# Exploring a minibinder for histones H3 and H4

The target is histones H3 and H4.

Target sequence: MSVELPFAPVDTIIRRNAGNLRVSSEATEALTRRIQEQGAERAVGAAERATGDGRKTLMPEDFGVETVPDPDALELPIAPVDRIARLDIKDYRVSMDARIALASLLEAEADTVAAAAAMLARHAGRRTVKGEDIELYDELGPYFE

Starting binder sequence: NDEEALKEVKKIAKKHPKVAPIGILIYKARFKEGGSIKDLLKAFKTALEIYNFVQSRRKKRRQ

This is the structural model for those sequences.
Amino acid sequence: MSVELPFAPVDTIIRRNAGNLRVSSEATEALTRRIQEQGAERAVGAAERATGDGRKTLMPEDFGVETVPDPDALELPIAPVDRIARLDIKDYRVSMDARIALASLLEAEADTVAAAAAMLARHAGRRTVKGEDIELYDELGPYFE
Amino acid sequence: NDEEALKEVKKIAKKHPKVAPIGILIYKARFKEGGSIKDLLKAFKTALEIYNFVQSRRKKRRQ
């Protein structure tokens, strides 16, 4: 398994959502895998939309993003996100704005997952967010639509 | 008491039908087959909290 994201920004995202809970390395690793899987999956979908438009360059609208944020506001680094976007697509260019858009979506989702995982850890009576909290959130996912 | 807890579980499930399966999954993950009705109520309250939080985050992103 290829690990493209550094753990430090992911750990920062979890900690800012965990309040006074500790964060296990397994939780950081689990969230990192989820971010990479989601990023690669979103890029495949974006590539399909670009191709439907007759394009070979992914744009923010291919990710459903209308307003691209300032990349300096994001914890997720843009270069690793670009590498994630390219994992499962071939012969596409990814515009800078599309890379930033994807990073923004992934970071917002990571914040949501981290906060929910903290709620699950507290429900379990724990003071530490574990990887199992991230995994349980994934099982709950279909019921949030 | 268990009767009051069950009443509250049923009230949450009726008022928030999408929360009920979330609560059941949390309960099963924590207790499998050994939990009480009070544990089930706790899982349903947690499910409601998480559900409301996630929905609030999704509303913000759509605006």

All structures and outcomes here come from computer predictions, and real binding may differ.

## Near the target's Thr112 and C-terminal end

Q: What do Pro21Glu and Arg57Phe do to the starting binder?

A: Predicted affinity is much lower. On binder helix 2, Glu21 rests against the target's Tyr143, as proline did. On helix 3, Phe57 contacts the target's Ala108 and Thr112 but cannot keep arginine's hydrogen bond to Thr112. Either mutation could be responsible, and the start remains the best design so far.

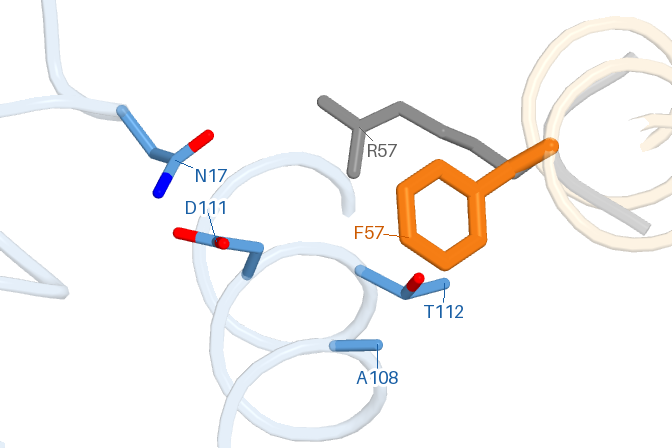
Arg57Phe near the target's Ala108 and Thr112, with the old side chain gray, the new one orange and target residues blue. The close-ups each come from a single predicted structure, whose polar contacts are dashed; some don't hold up in repeat predictions, and the text doesn't count them.

Q: How about Pro21Ala, Tyr51Asp and Arg58Tyr?

A: Computed binding goes down. Ala21 still meets the target's Tyr143, and Asp51 and Tyr58 its Phe144. However, binder positions 55 and 58 both lose hydrogen bonds to that phenylalanine's backbone, which may explain the decline.

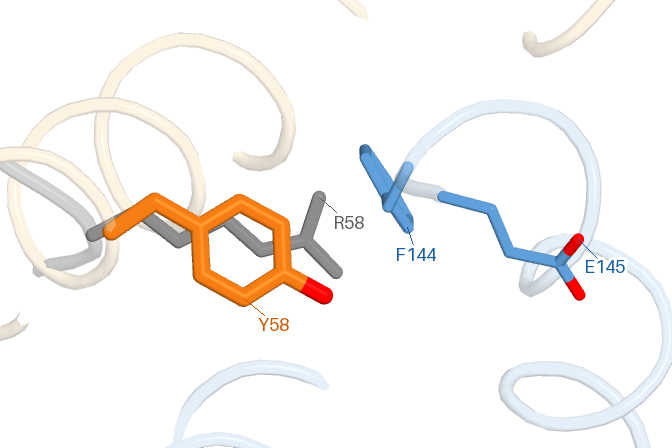
Arg58Tyr beside the target's Phe144 and Glu145.

Q: What if Arg57Phe is paired with Lys18Asn?

A: Predicted affinity decreases sharply. Asn18, on helix 2, grazes the target's Tyr143, where lysine had no steady contact. Phe57 again gives up the hydrogen bond to the target's Thr112, making it the common suspect.

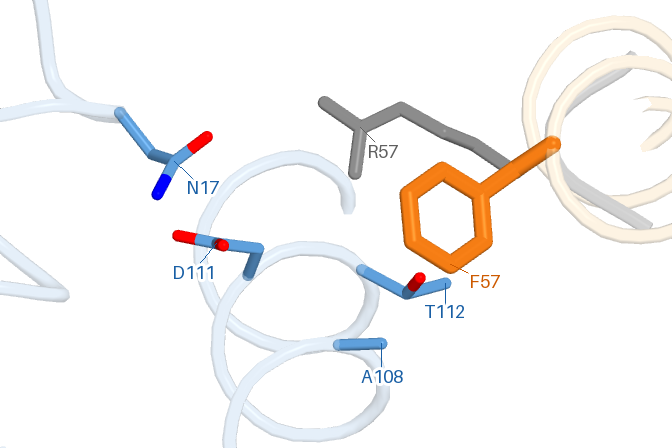
Arg57Phe with the target's Ala108, Asp111 and Thr112.

Q: What follows from Lys18Arg, Ile22Leu and Arg61Glu?

A: Predicted affinity is lower. Arg18 only brushes the target's Glu145, and Leu22 keeps isoleucine's contacts with the target's Leu140, Tyr143 and Phe144. Glu61 brings a negative charge near the target's Glu109, so repulsion may contribute.

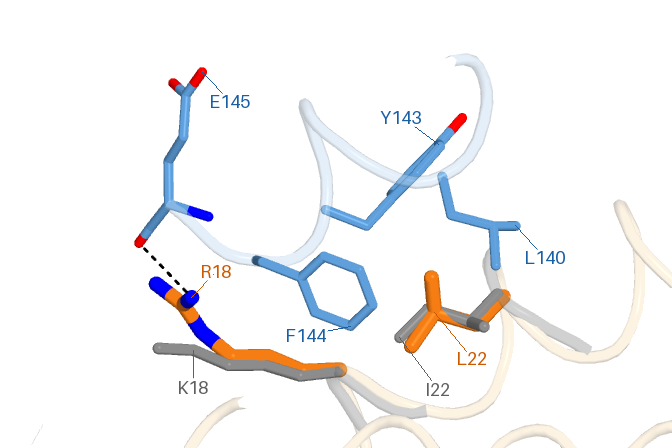
Ile22Leu and Lys18Arg by the target's Leu140, Tyr143, Phe144 and Glu145.

## Along the target's helices, from Thr112 to Phe144

Q: What happens with Ile50His and Tyr51Phe?

A: Computed binding goes far down, and the binder cannot be placed reliably. Ile50 had nestled among the target's Met119, Leu120 and Phe144, with Tyr51 also against Phe144. A polar histidine plausibly suits that greasy patch poorly, though it is not tested alone.

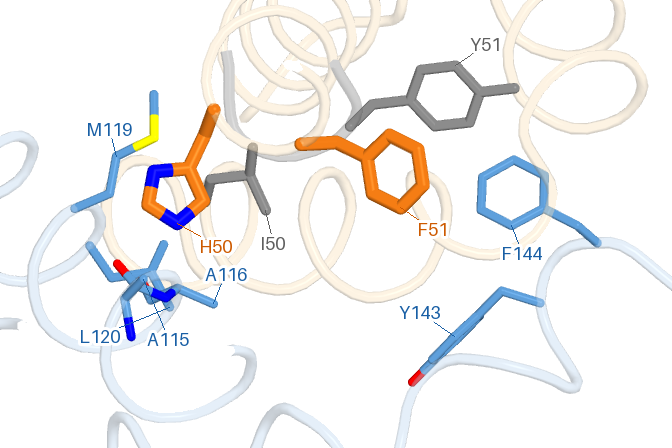
Ile50His and Tyr51Phe near the target's Met119, Leu120 and Phe144.

Q: What does Arg57Leu do by itself?

A: Predicted affinity decreases. Leucine touches the target's Thr112 without hydrogen bonding, and a new salt bridge from the binder's Arg30 to the target's Glu132 does not compensate. Arginine's long reach and polar tip seem useful here.

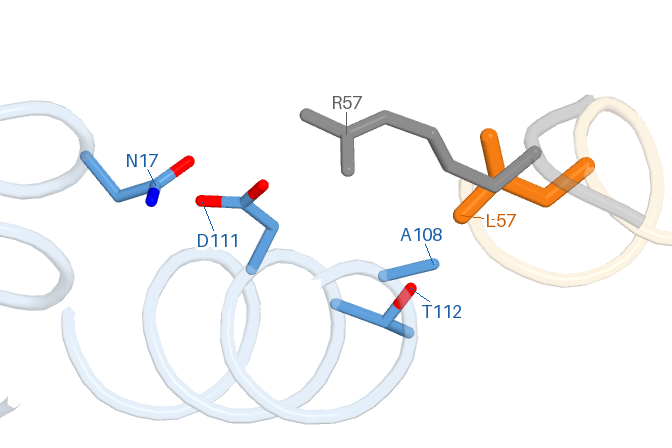
Arg57Leu next to the target's Thr112.

Q: And Arg30Gln, Glu49Met and Val54Ile together?

A: Predicted affinity is about the same, so none is kept. Gln30 trades contact with the target's His123 for a hydrogen bond to its Leu120 backbone and contact with Leu136. Met49 stays on the target's Met119, and Ile54 adds its Tyr137. The binder's Ile26 and Tyr51 lose touch with the target's His123 and Phe144 respectively, perhaps offsetting the gains.

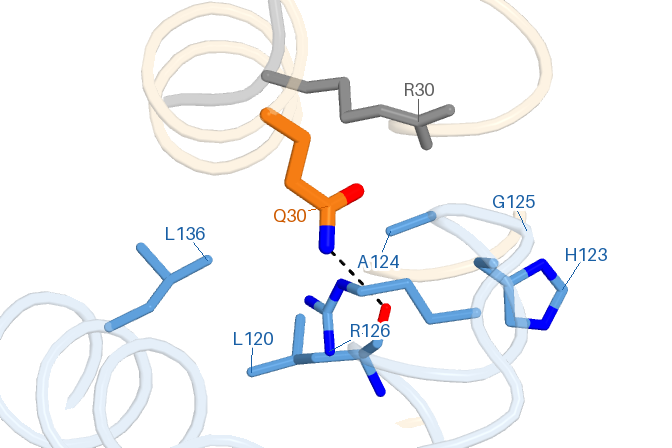
Arg30Gln among the target's Leu120, His123, Ala124 and Leu136.

Q: How does the binder respond to Glu49Tyr and Ile50Gln?

A: Predicted affinity is far lower, with no dependable bound structure. Both original residues lay against the target's Met119. Glutamine, like histidine earlier, puts polar atoms where Ile50 offered only hydrocarbon, a likely cost.

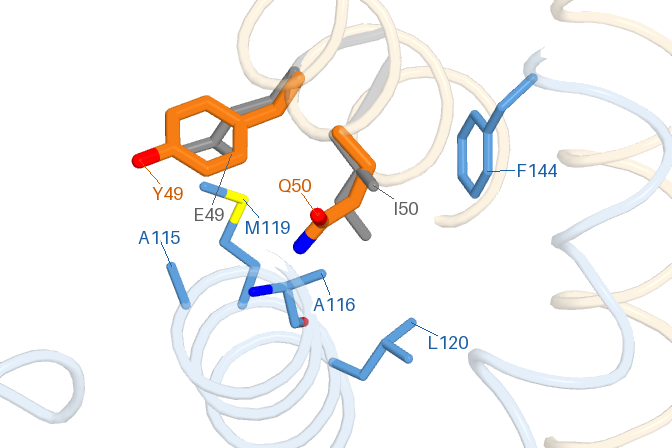
Ile50Gln and Glu49Tyr, overlaid on the earlier design's pose, near the target's Met119 and Leu120.

Q: What comes of Ile26Trp, Ala43Leu and Ile50Tyr?

A: Computed binding goes down steeply, and the binder's position is again uncertain. Ile26 had contacted the target's Leu120, His123 and Leu140, while Ala43 skimmed its His123. All three replacements are larger, so crowding is possible, but there are no trustworthy new contacts to check.

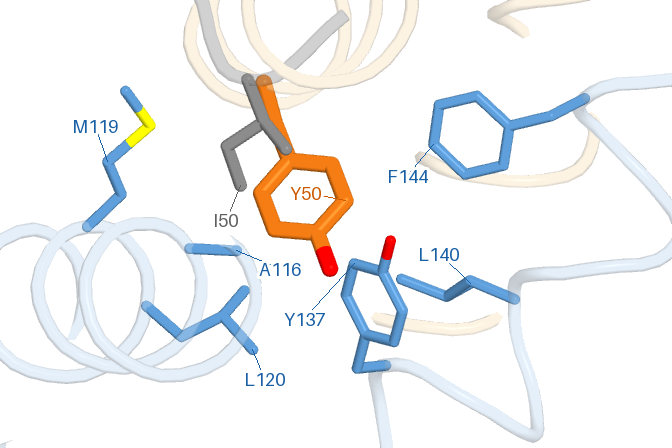
Ile50Tyr with the target's Met119, Leu120 and Phe144.

Q: Where do Leu25Phe, Glu49Ile and Phe53Tyr lead?

A: To a large decrease in predicted affinity. Phe25 adds the target's Leu136 and Glu139 to its partners, Ile49 stays on the target's Met119, and Tyr53 still covers its Thr112, Ala115 and Met119. The contacts do not explain the loss.

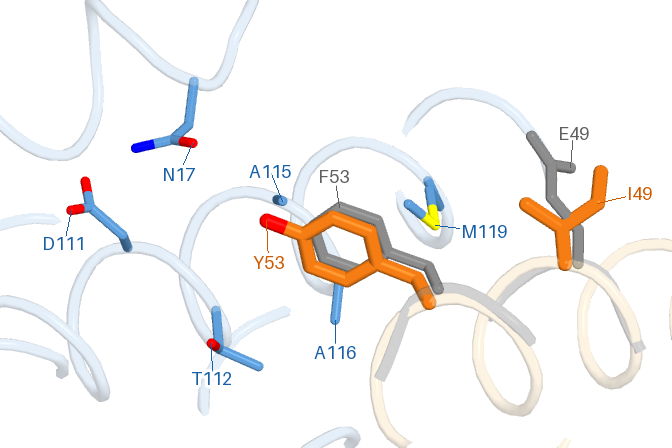
Phe53Tyr and Glu49Ile facing the target's Thr112, Ala115 and Met119.

Q: What about Phe53Tyr with Val54Trp and Arg57Gln?

A: Predicted affinity is much lower. Tyr53 and Trp54 keep their predecessors' partners, but Gln57 hardly reaches the target's Thr112, and the binder's Gln55 loses its hydrogen bond to the target's Phe144 backbone. The missing polar links, the added bulk or both may matter.

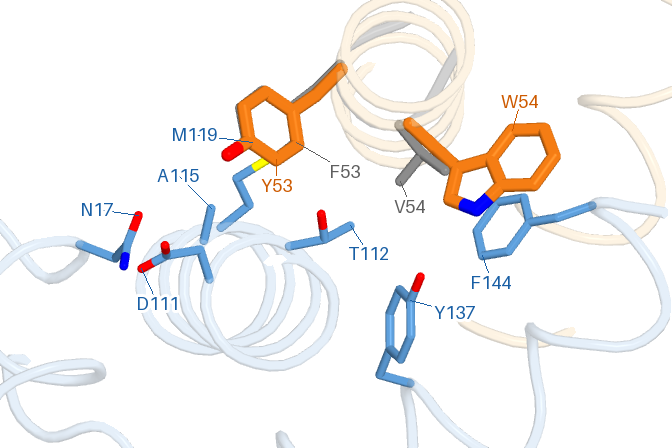
Phe53Tyr and Val54Trp near the target's Thr112, Met119 and Phe144.

Q: What is the effect of Glu49Phe, Phe53Trp and Val54Trp?

A: Computed binding goes down heavily, leaving no credible pose. The original residues lined the target's Thr112, Ala115, Met119 and Phe144. Bigger rings along this face of binder helix 3 may keep it from settling against the target.

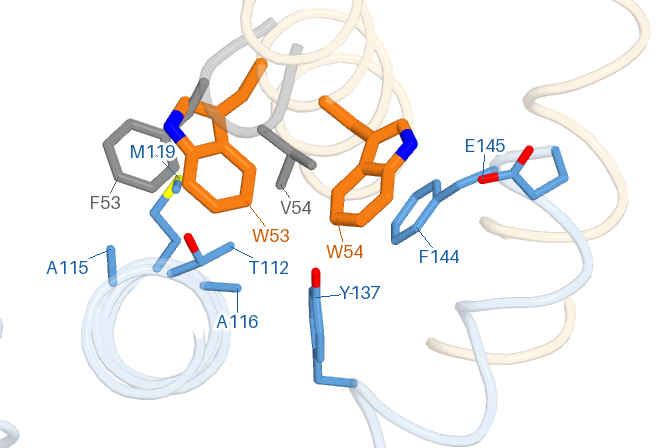
Phe53Trp and Val54Trp by the target's Ala115, Met119 and Phe144.

## The edges near the target's His123 and Ala108

Q: What does Lys42Ala do alone?

A: Predicted affinity increases, making this the best design so far and the base for the next step. Lys42, on helix 3, pressed against the target's His123, whereas alanine scarcely touches it. Removing a long, charged side chain may ease the fit. The binder's Arg30 also gains a salt bridge to the target's Glu132, though that appeared with Arg57Leu too.

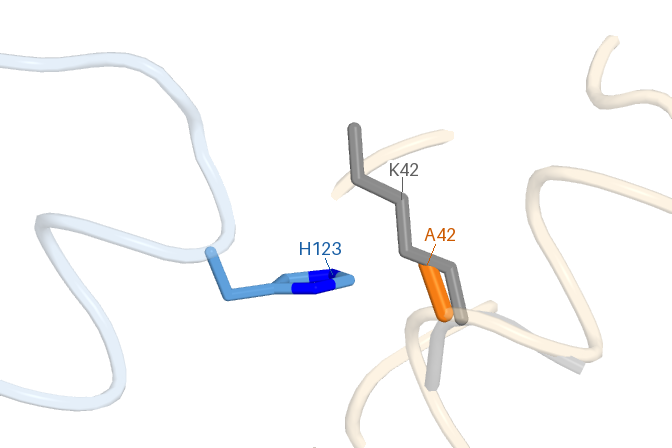
Lys42Ala beside the target's His123.

Q: What does Arg61Asp add?

A: Predicted affinity is essentially unchanged, and the mutation is left behind. Arg61 sat near a like charge, the target's Arg42, while Asp61 makes no lasting contact. Elsewhere, the binder's Arg30 exchanges salt bridges for hydrogen bonds to the target's backbone, and its Lys18 gains such a bond.

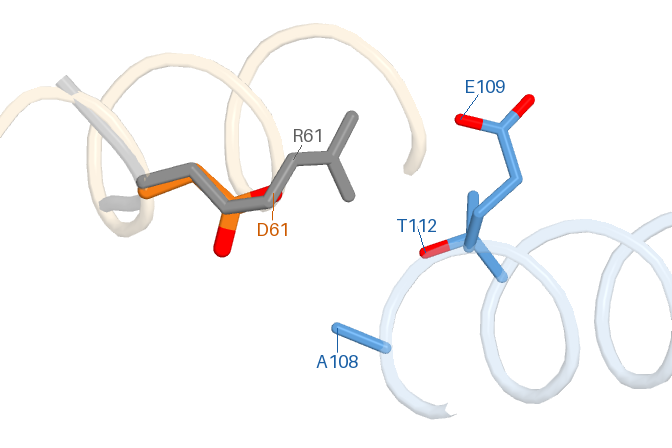
Arg61Asp near the target's Ala108, Glu109 and Thr112.

Q: What if Arg61Asp comes with Ala42Phe and Ala43Leu?

A: Computed binding goes far down. Phe42 only skims the target's His123, Leu43 and the binder's Ile26 lose contact with it, and Asp61 brushes the target's Ala108. The binder's Arg30 also loses its salt bridges. Since Arg61Asp alone was neutral, bulk at 42 or 43 is the likelier cause.

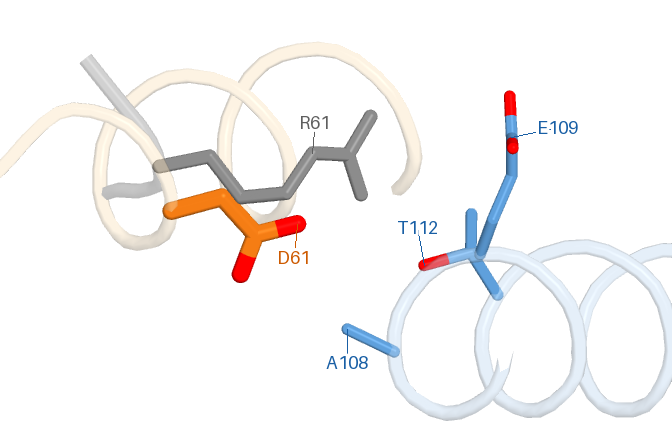
Arg61Asp with the target's Ala108, Glu109 and Thr112.

Q: How do Val9Ile and Arg30Lys fare?

A: Predicted affinity is higher, and both join Ala42 in the best design so far. Position 9, on helix 1, has no steady target contact before or after. Lys30 hydrogen bonds to the target's His123 backbone and still meets its Ala124. It gives up arginine's salt bridges to the target's Glu132 and Asp133, but also escapes the like charge of its Arg126, which may help. The binder's Arg57 loses its hydrogen bond to the target's Thr112, so that particular bond appears dispensable.

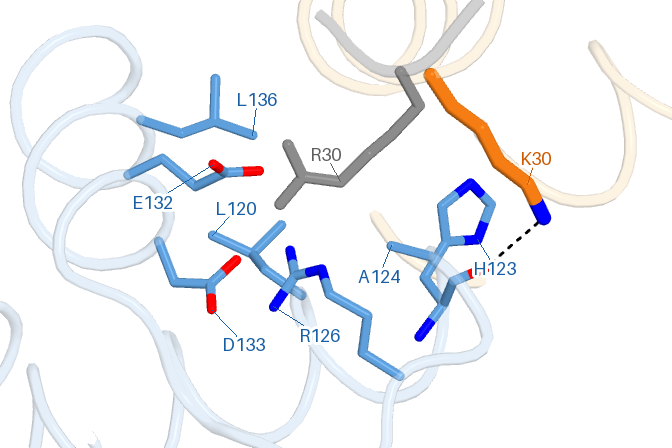
Arg30Lys among the target's His123, Ala124, Arg126, Glu132 and Asp133.

## The face over the target's Ala115 and Met119

Q: What do Ala47Gly, Glu49Lys and Phe53Met bring?

A: Computed binding goes up, and all three are kept. Position 47 still has no steady target contact, and Lys49 touches the target's Met119 more lightly than glutamate did. Met53 retains phenylalanine's partners and adds the target's Ala116, while the binder's Arg57 hydrogen bonds to the target's Asp111 backbone. Flexible methionine may fit this surface better than a rigid ring, though its contribution is not isolated.

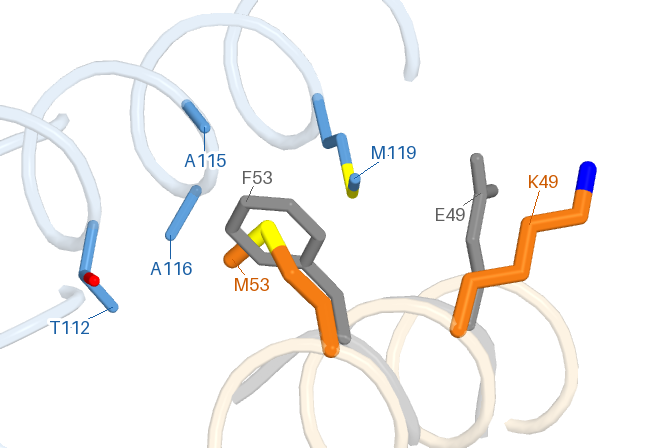
Phe53Met and Glu49Lys against the target's Thr112, Ala115, Ala116 and Met119.

## What this target wants from a binder

The best design overall carries Val9Ile, Arg30Lys, Lys42Ala, Ala47Gly, Glu49Lys and Phe53Met. Its predicted affinity is far higher than the start's, and its interface is modelled with confidence.

Final binder sequence: NDEEALKEIKKIAKKHPKVAPIGILIYKAKFKEGGSIKDLLAAFKTGLKIYNMVQSRRKKRRQ

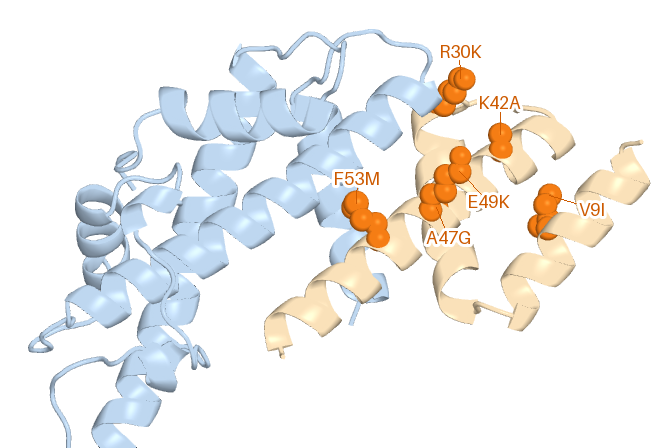
The final complex, with the target pale blue, the binder pale orange and side chains that differ from the start as orange spheres.

The predictions favor a hydrophobic center built from moderately sized side chains. The binder's Pro21, Ile22, Leu25 and Ile26 cover the target's Leu120, Leu140, Tyr143 and Phe144. Its Ile50, Tyr51, Met53 and Val54 span the target's Thr112, Ala115, Ala116, Met119, Leu120 and Phe144.

Around that center, the predictions favor hydrogen bonding. The binder's Lys18 and Gln55 reach the target's C-terminal backbone, its Lys30 and Thr46 engage the target's His123, and its Arg57 meets the target's Asp111 backbone. Alanine is preferred at binder position 42.

The changes to avoid are replacing the binder's Arg57 or Ile50, putting larger rings at 53 or 54, and adding bulk at 42 or 43. Only the warning about Arg57 rests on a mutation tested alone, and the others are inferred from combinations.